Q: The target is the PTS EIIA type-2 domain-containing protein from Aerococcus, possibly a single domain of it.

Target sequence: MSNYLDFYYYKYEGDSNKKLFFEKILNQLGSDYFSDDVLLQQELIEREDEGCSIIADGLAMPHIVSTSIVRNVVAVVSIPRSFSGWFQKMSVDTAIILLVKEDNKADELEEIQNIIKKLSIDKNCEFIRVANVEDIEELLMFRK

Starting minibinder: NKAREILIFLIIDAIEEILKEMGNENYKEVAEDYRSEFESLPDATLHALLVYLVKELRAVRRRR

Computed backbone of the complex, before any changes:
Amino acid sequence: MSNYLDFYYYKYEGDSNKKLFFEKILNQLGSDYFSDDVLLQQELIEREDEGCSIIADGLAMPHIVSTSIVRNVVAVVSIPRSFSGWFQKMSVDTAIILLVKEDNKADELEEIQNIIKKLSIDKNCEFIRVANVEDIEELLMFRK
Amino acid sequence: NKAREILIFLIIDAIEEILKEMGNENYKEVAEDYRSEFESLPDATLHALLVYLVKELRAVRRRR
Repeated sequence: MSNYLDFYYYKYEGDSNKKLFFEKILNQLGSDYFSDDVLLQQELIEREDEGCSIIADGLAMPHIVSTSIVRNVVAVVSIPRSFSGWFQKMSVDTAIILLVKEDNKADELEEIQNIIKKLSIDKNCEFIRVANVEDIEELLMFRK
Repeated sequence: NKAREILIFLIIDAIEEILKEMGNENYKEVAEDYRSEFESLPDATLHALLVYLVKELRAVRRRR
């Protein structure tokens, strides 16, 4: 089995501050996934400031393609206290972060496409907000 | 640049799925016609478009 897309899960209990939020996520992932975490954090913040990433009730999909990323990863972040003001006055309790490197083979892109297609189903969006990590990983990472 | 190419690729793929769900038999050709238009858009617009298309694909699936 090729490892074209890694899965990560994190429970964020900090303040509703995107600088802190992305800093914590990148710190938890570690240097195996990126070459420049400060630049990547700045890029993620800039993208979120430029437009809304909320794809369903309570659910955001922050995403970026960057030279700072060395391994593709989908990071599911549960936010038990909720993140108020993710975009304008809208709150989220879950973020699904897609970190995509610039050099991808077709098989690697297919795994990213599959994540996006799964997030285009209401049942999956609802499920991801409440399910445990093992069930979320099974939903997102295995073909069914 | 490569980052924009990847983002546009994901956008085109989402449009293909929307057209397919709507019953367009030429969904690949129709979606591909958009590529040149997307190559001129700002990065922020491309990111917003991808988010919009995820929601639009969900909406099209609901109508079926």

A: All structures and effects discussed here come from computation, and none is an experimental measurement.

Q: What happens with L10R and D13N, in the binder's first helix?

A: The pair is predicted to impair binding severely. In the starting design, our first template, Leu10 lies against the target's Ile112 and Ile116, while Asp13 touches target Gln113 and forms a salt bridge with target Lys117. The mutant cannot be placed reliably, so its contacts are unknown. Putting a charge on a hydrophobic patch is a plausible cause, but the effect of neutralizing Asp13 cannot be separated from it.

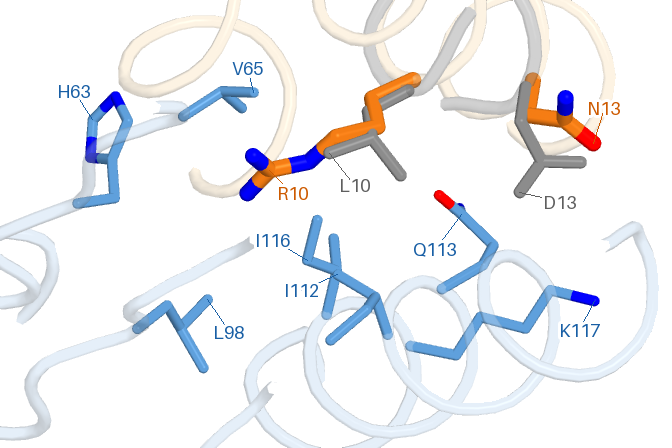
L10R and D13N near target Ile112, Gln113, Ile116 and Lys117, with old side chains gray, new ones orange and target residues blue. Dashes in these pictures mark polar contacts in a single prediction; the description keeps to bonds found in a majority of the models.

Q: What about L50Y and R58L, in the third helix?

A: This mutant underperforms badly in silico. The template's Leu50 sits among target Met61, His63 and Ile116. Its Arg58 hydrogen-bonds to the backbone of target Ile55 and Leu119 and pairs with target Asp122. Again no trustworthy binding arrangement emerges. Tyrosine may be too bulky for its site, and leucine cannot make arginine's polar bonds, so either could be responsible.

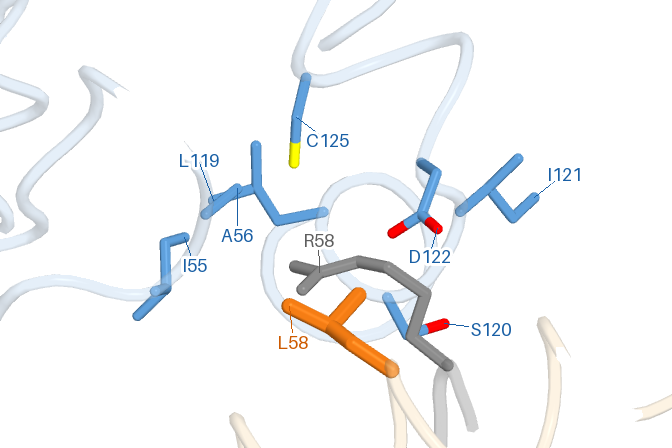
R58L beside target Ile55, Leu119, Ser120 and Asp122.

Q: How do K2Y and I6A fare, at the start of the first helix?

A: They are predicted to be damaging. Tyr2 still touches target Glu102 but lacks the lysine's salt bridge to target Asp103. Ala6 keeps target Val65 and no longer reaches target Leu109. Binder Leu10 gains a contact with target Gln113, which apparently does not make up for the lost charge pair and hydrophobic surface.

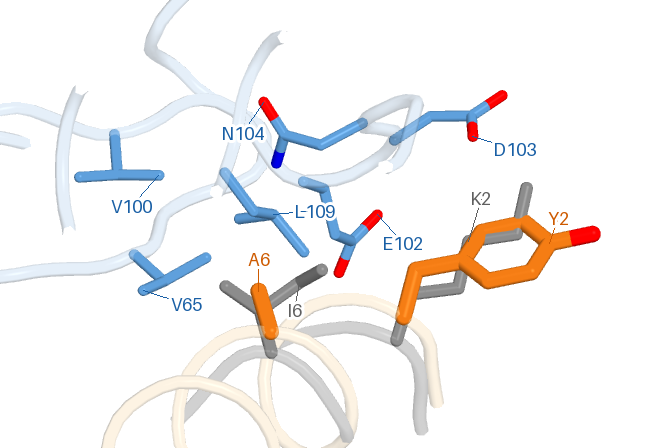
K2Y and I6A with target Val65, Glu102, Asp103 and Leu109.

Q: And V51I with V54S, in the middle of the third helix?

A: Together they are predicted to impair binding greatly. Ile51 extends the valine's contact with target Ser53 to Ile55 and His63. Ser54, however, only grazes the target, where Val54 rested on its Ile55 and Leu119. Binder Leu50 also loses target Met61. A small polar residue on a hydrophobic surface seems the likelier culprit, though this pair alone cannot prove it.

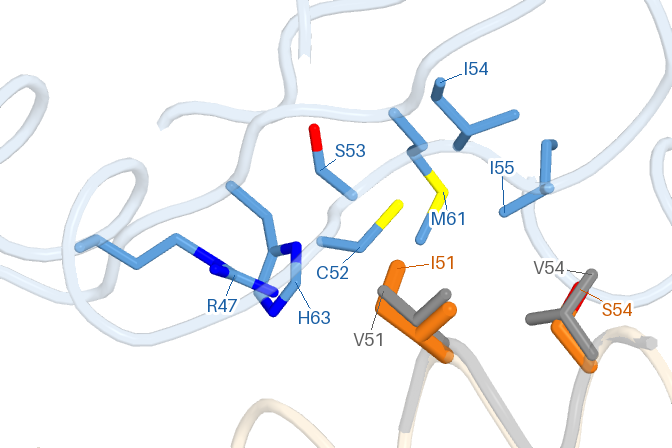
V51I and V54S with target Ser53, Ile55, Met61 and His63.

Q: What comes of I6V in the first helix and R61I near the binder's C-terminus?

A: The combination is predicted to improve binding, and it becomes the template. Val6 keeps target Val65 and trades Leu109 for Glu102. Ile61 gives up the arginine's hydrogen bond to the backbone of target Lys117 and just brushes target Ser120. Elsewhere, binder Val54 gains a backbone hydrogen bond with Ser120, while binder Asp13 loses its salt bridge and Leu50 loses target Ile116. These mixed changes do not clearly explain the gain.

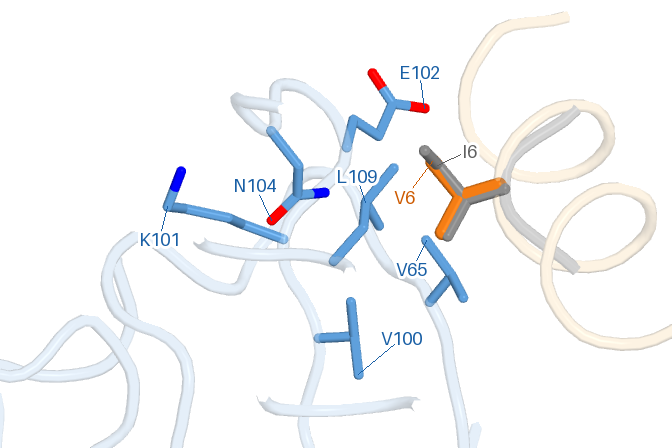
I6V among target Val65, Glu102 and Leu109.

Q: How does that template respond to L50V and R58T?

A: A large loss of binding is predicted. Val50 retains target His63 but falls short of target Met61. Thr58 touches target Ser120 and bonds to its backbone, replacing the arginine's wider network, including the Asp122 salt bridge. Binder Val54 also loses target Leu119. Both new residues are shorter and beta-branched, which may suit these helical sites poorly.

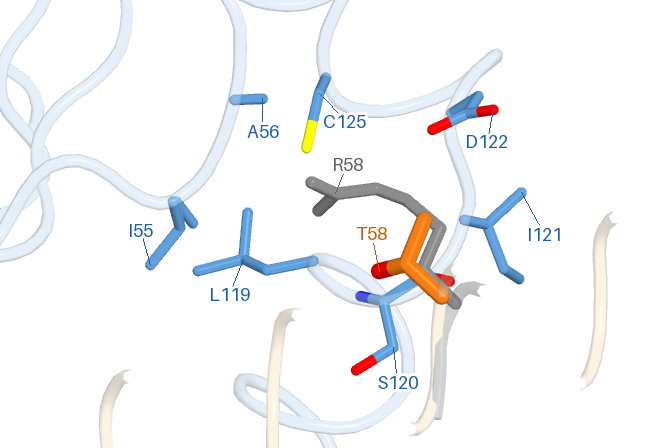
R58T facing target Ile55, Leu119, Ser120 and Asp122.

Q: What is the effect of V54A and L57Q, a helical turn apart?

A: They are predicted to be highly damaging. Ala54 keeps target Ile55 but loses target Leu119 and the backbone hydrogen bond with target Ser120. Gln57 touches Ser120 as the leucine did. As with serine, shrinking binder position 54 accompanies a steep decline, suggesting that valine's bulk matters, although neither substitution is tested alone.

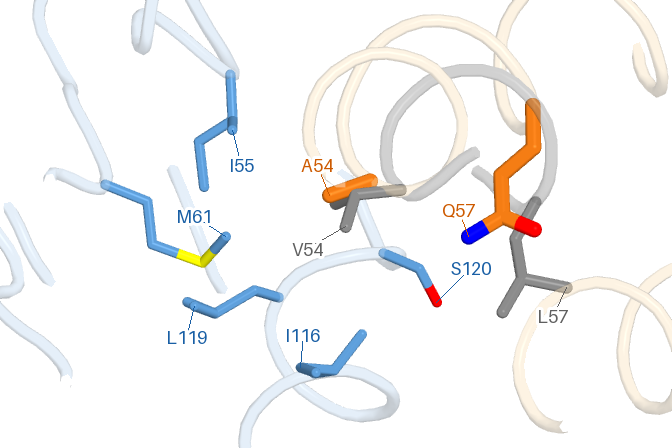
V54A and L57Q near target Ile55, Leu119 and Ser120.

Q: What does F9T do by itself in the first helix?

A: It outperforms the template in silico and is carried forward. Phe9 lay against target Leu109 and Gln113, which threonine hardly reaches. Binder Leu50 regains target Ile116, while binder Asp13 loses a hydrogen bond to Gln113. Removing the ring may let the binder settle better, so a large contacting side chain is not necessarily a helpful one.

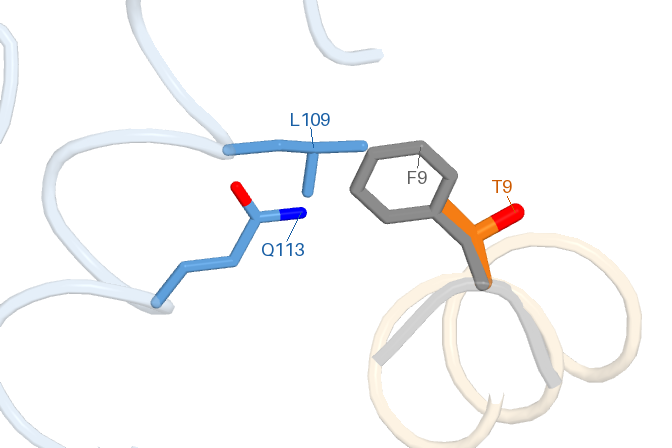
F9T opposite target Leu109 and Gln113.

Q: How about A48N and R58A, both in the third helix?

A: This pair is predicted to be advantageous, and the template takes on both. Ala48 had no consistent target contact, whereas Asn48 hydrogen-bonds to the backbone of target Glu50. Ala58 sheds the arginine's hydrogen bonds and salt bridge and simply rests on target Ser120, which binder Val54 now also lies against. The credit cannot be divided, but the arginine's network is evidently dispensable in this setting.

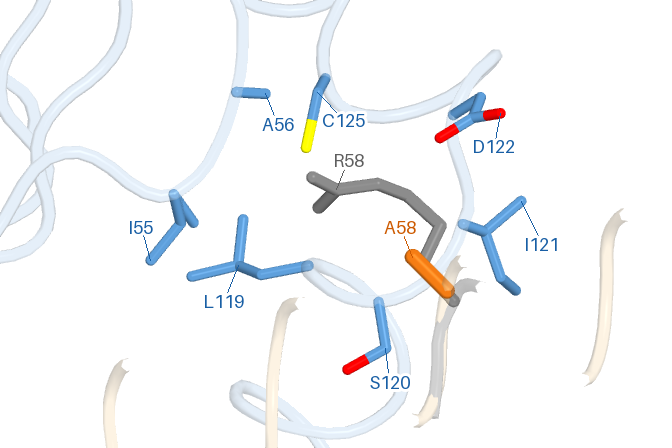
R58A with target Ile55, Leu119, Ser120 and Asp122.

Q: What if that alanine is changed, with A58V?

A: This single mutation is predicted to impair binding sharply. Val58 still touches target Ser120, but binder Val54 loses both its packing and its backbone hydrogen bond there. The branched side chain probably holds the helix away from this target loop. That would also fit the poor mutants carrying threonine or leucine here, while arginine's slender, flexible chain may reach past the obstacle.

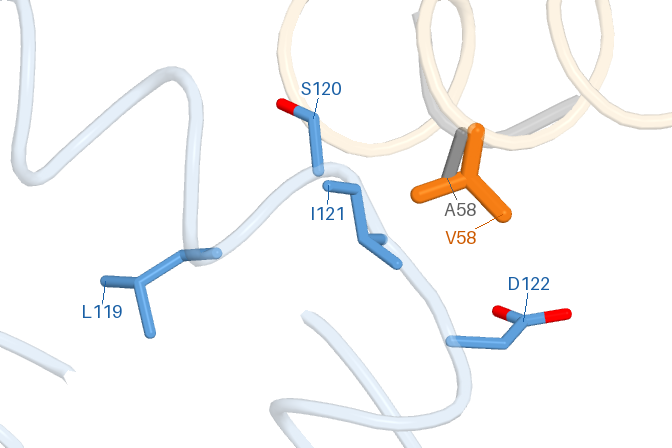
A58V next to target Leu119, Ser120, Ile121 and Asp122.

Q: What follows from T45D and V51I in the third helix?

A: They are predicted to be tolerated, with no real gain, so the template stays. Neither threonine nor aspartate at binder position 45 engages the target consistently. Ile51 adds target Ile55, Met61 and His63 to Ser53. Binder Ala3 gains a backbone hydrogen bond with target Glu102, while binder His47 loses one with His63.

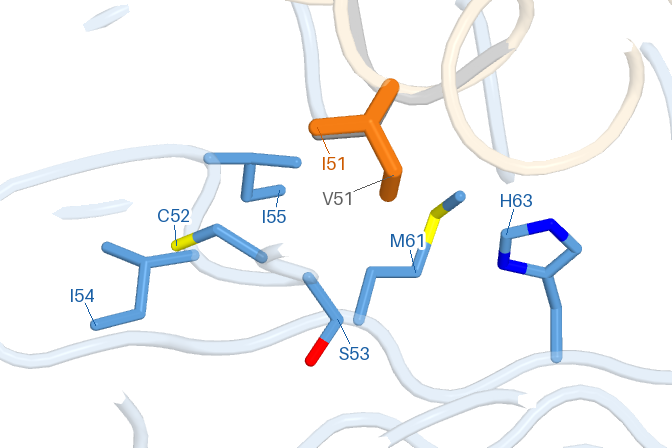
V51I among target Ser53, Ile55, Met61 and His63.

Q: And K2I in the first helix with H47Q in the third?

A: The mutant underperforms by a wide margin in silico. Ile2 keeps target Glu102 but cannot form the salt bridge to target Asp103. Gln47 retains contact with target Arg47 and His63, including the backbone hydrogen bond, yet loses the histidine's additional hydrogen bond to His63 and its contact with target Ile64. Either loss could matter, and the earlier replacement of binder Lys2 also belonged to a poorer mutant.

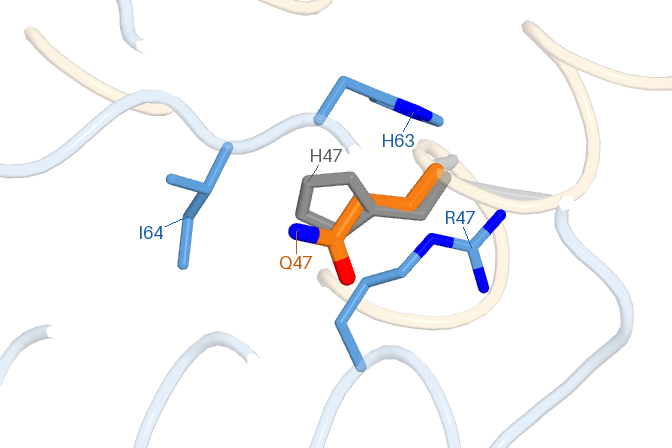
H47Q with target Arg47, His63 and Ile64.

Q: How do L7M and T9A, in the first helix, compare with the template?

A: Binding is predicted to stay about the same, and neither is kept. Leu7 only skims target Val65, while the longer methionine lies against both Val65 and His63. Ala9, like threonine, makes minimal contact with target Leu109 and Gln113, so a hydroxyl seems unnecessary there. Binder His47 loses its backbone hydrogen bond with His63, perhaps offsetting the added packing.

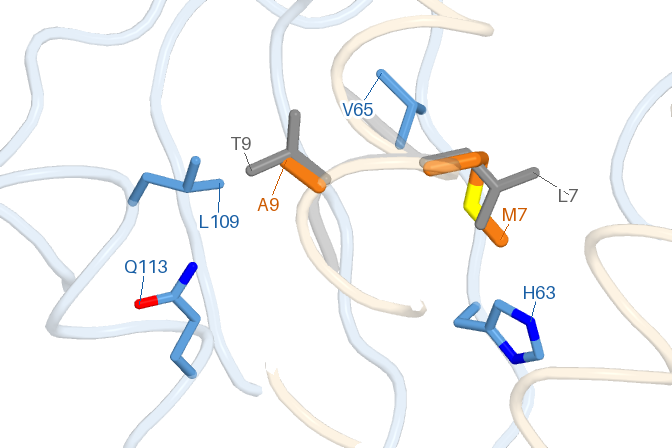
L7M and T9A near target His63, Val65, Leu109 and Gln113.

Q: What does V51I do alone?

A: It is predicted to be neutral, leaving the template unchanged. Isoleucine again reaches beyond target Ser53 to Ile55, Met61 and His63, and nothing shifts elsewhere. Extra contacts therefore need not mean better predicted binding. The result also points to V54S as the harmful partner in the earlier pair, though the template has changed since then.

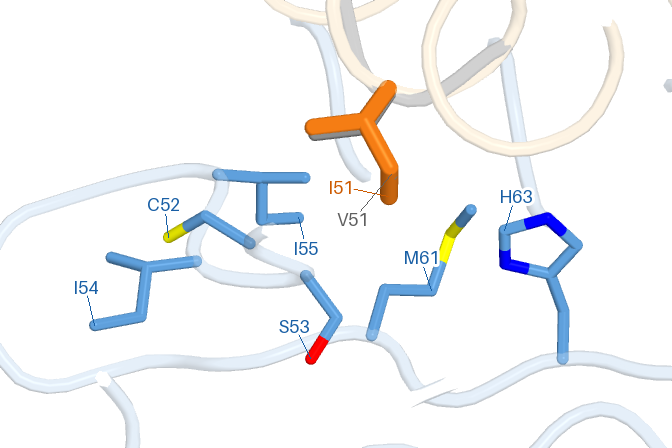
V51I on its own against target Ser53, Ile55, Met61 and His63.

Q: What about L7M with L41M, which lies in a binder loop?

A: This mutant performs on a par with the template in silico and is not adopted. Met7 again covers target His63 and Val65, and binder Ala3 picks up target Glu102. Binder position 41 has no lasting target contact with either side chain. The contacts do not explain why the added packing brings no benefit.

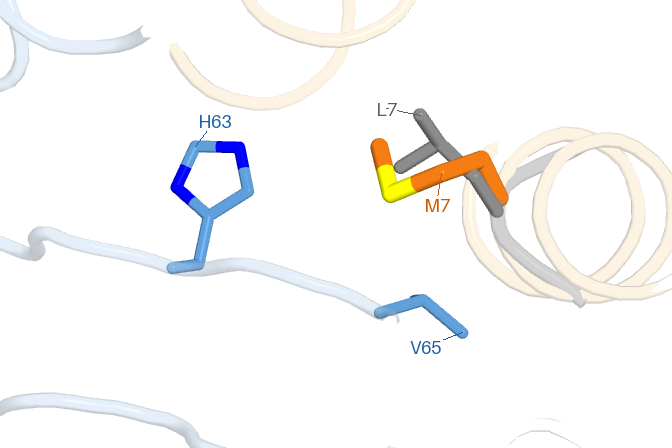
L7M beside target His63 and Val65.

Q: And N26R, in another binder loop, with V51I?

A: Both together are predicted to be tolerated, without displacing the template. Neither Asn26 nor Arg26 holds a contact with the target. Ile51 spreads from target Ser53 to the same neighbors as before, and binder His47 loses its backbone hydrogen bond with target His63, at no evident net cost.

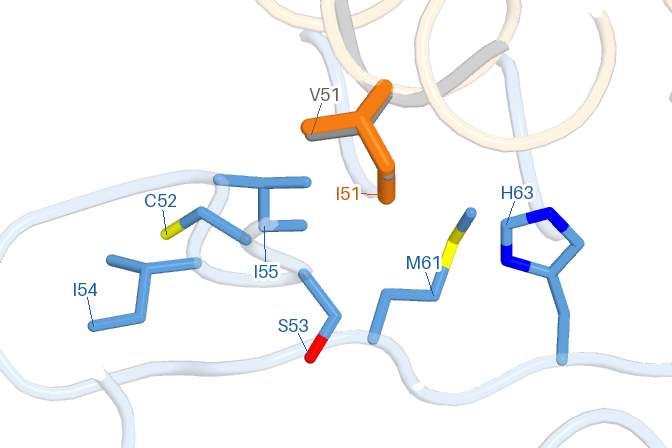
V51I, from the N26R mutant, with target Ser53, Ile55, Met61 and His63.

Q: Which design comes out best overall?

A: The one carrying I6V, F9T, A48N, R58A and R61I. It is predicted to bind far better than the starting design, with a confidently modelled interface.

Final sequence: NKAREVLITLIIDAIEEILKEMGNENYKEVAEDYRSEFESLPDATLHNLLVYLVKELAAVIRRR

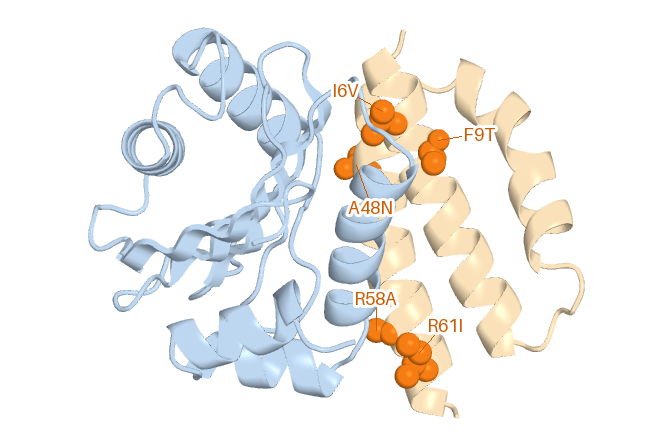
The final complex, with the target pale blue, the binder pale orange and side chains that differ from the start as orange spheres.

Q: What does this target want from a binder?

A: The predictions favor a core of medium-sized aliphatic side chains: binder Leu10 against target Ile112 and Ile116, Leu50 against Met61, His63 and Ile116, and Val54 against Ile55 and Ser120. Binder Val6 covers target Val65, and position 51 accepts valine or isoleucine.

Around that core, the favored design has polar anchors: binder His47 bonds to target His63, and Asn48 to the backbone of target Glu50. Binder Lys2, Glu17 and Arg62 pair with target Asp103, Lys117 and Asp122, respectively, although none of these anchors is tested alone.

The clearest preferences, from single mutations, are for threonine over phenylalanine at binder position 9, where alanine also appears acceptable, and alanine over valine at 58. With less certainty, because the evidence comes from paired mutations, the predictions argue against charging position 10, resizing 50, shrinking 54, or replacing Lys2 or His47. Extra bulk at binder positions 7 and 51 adds contact but no predicted advantage.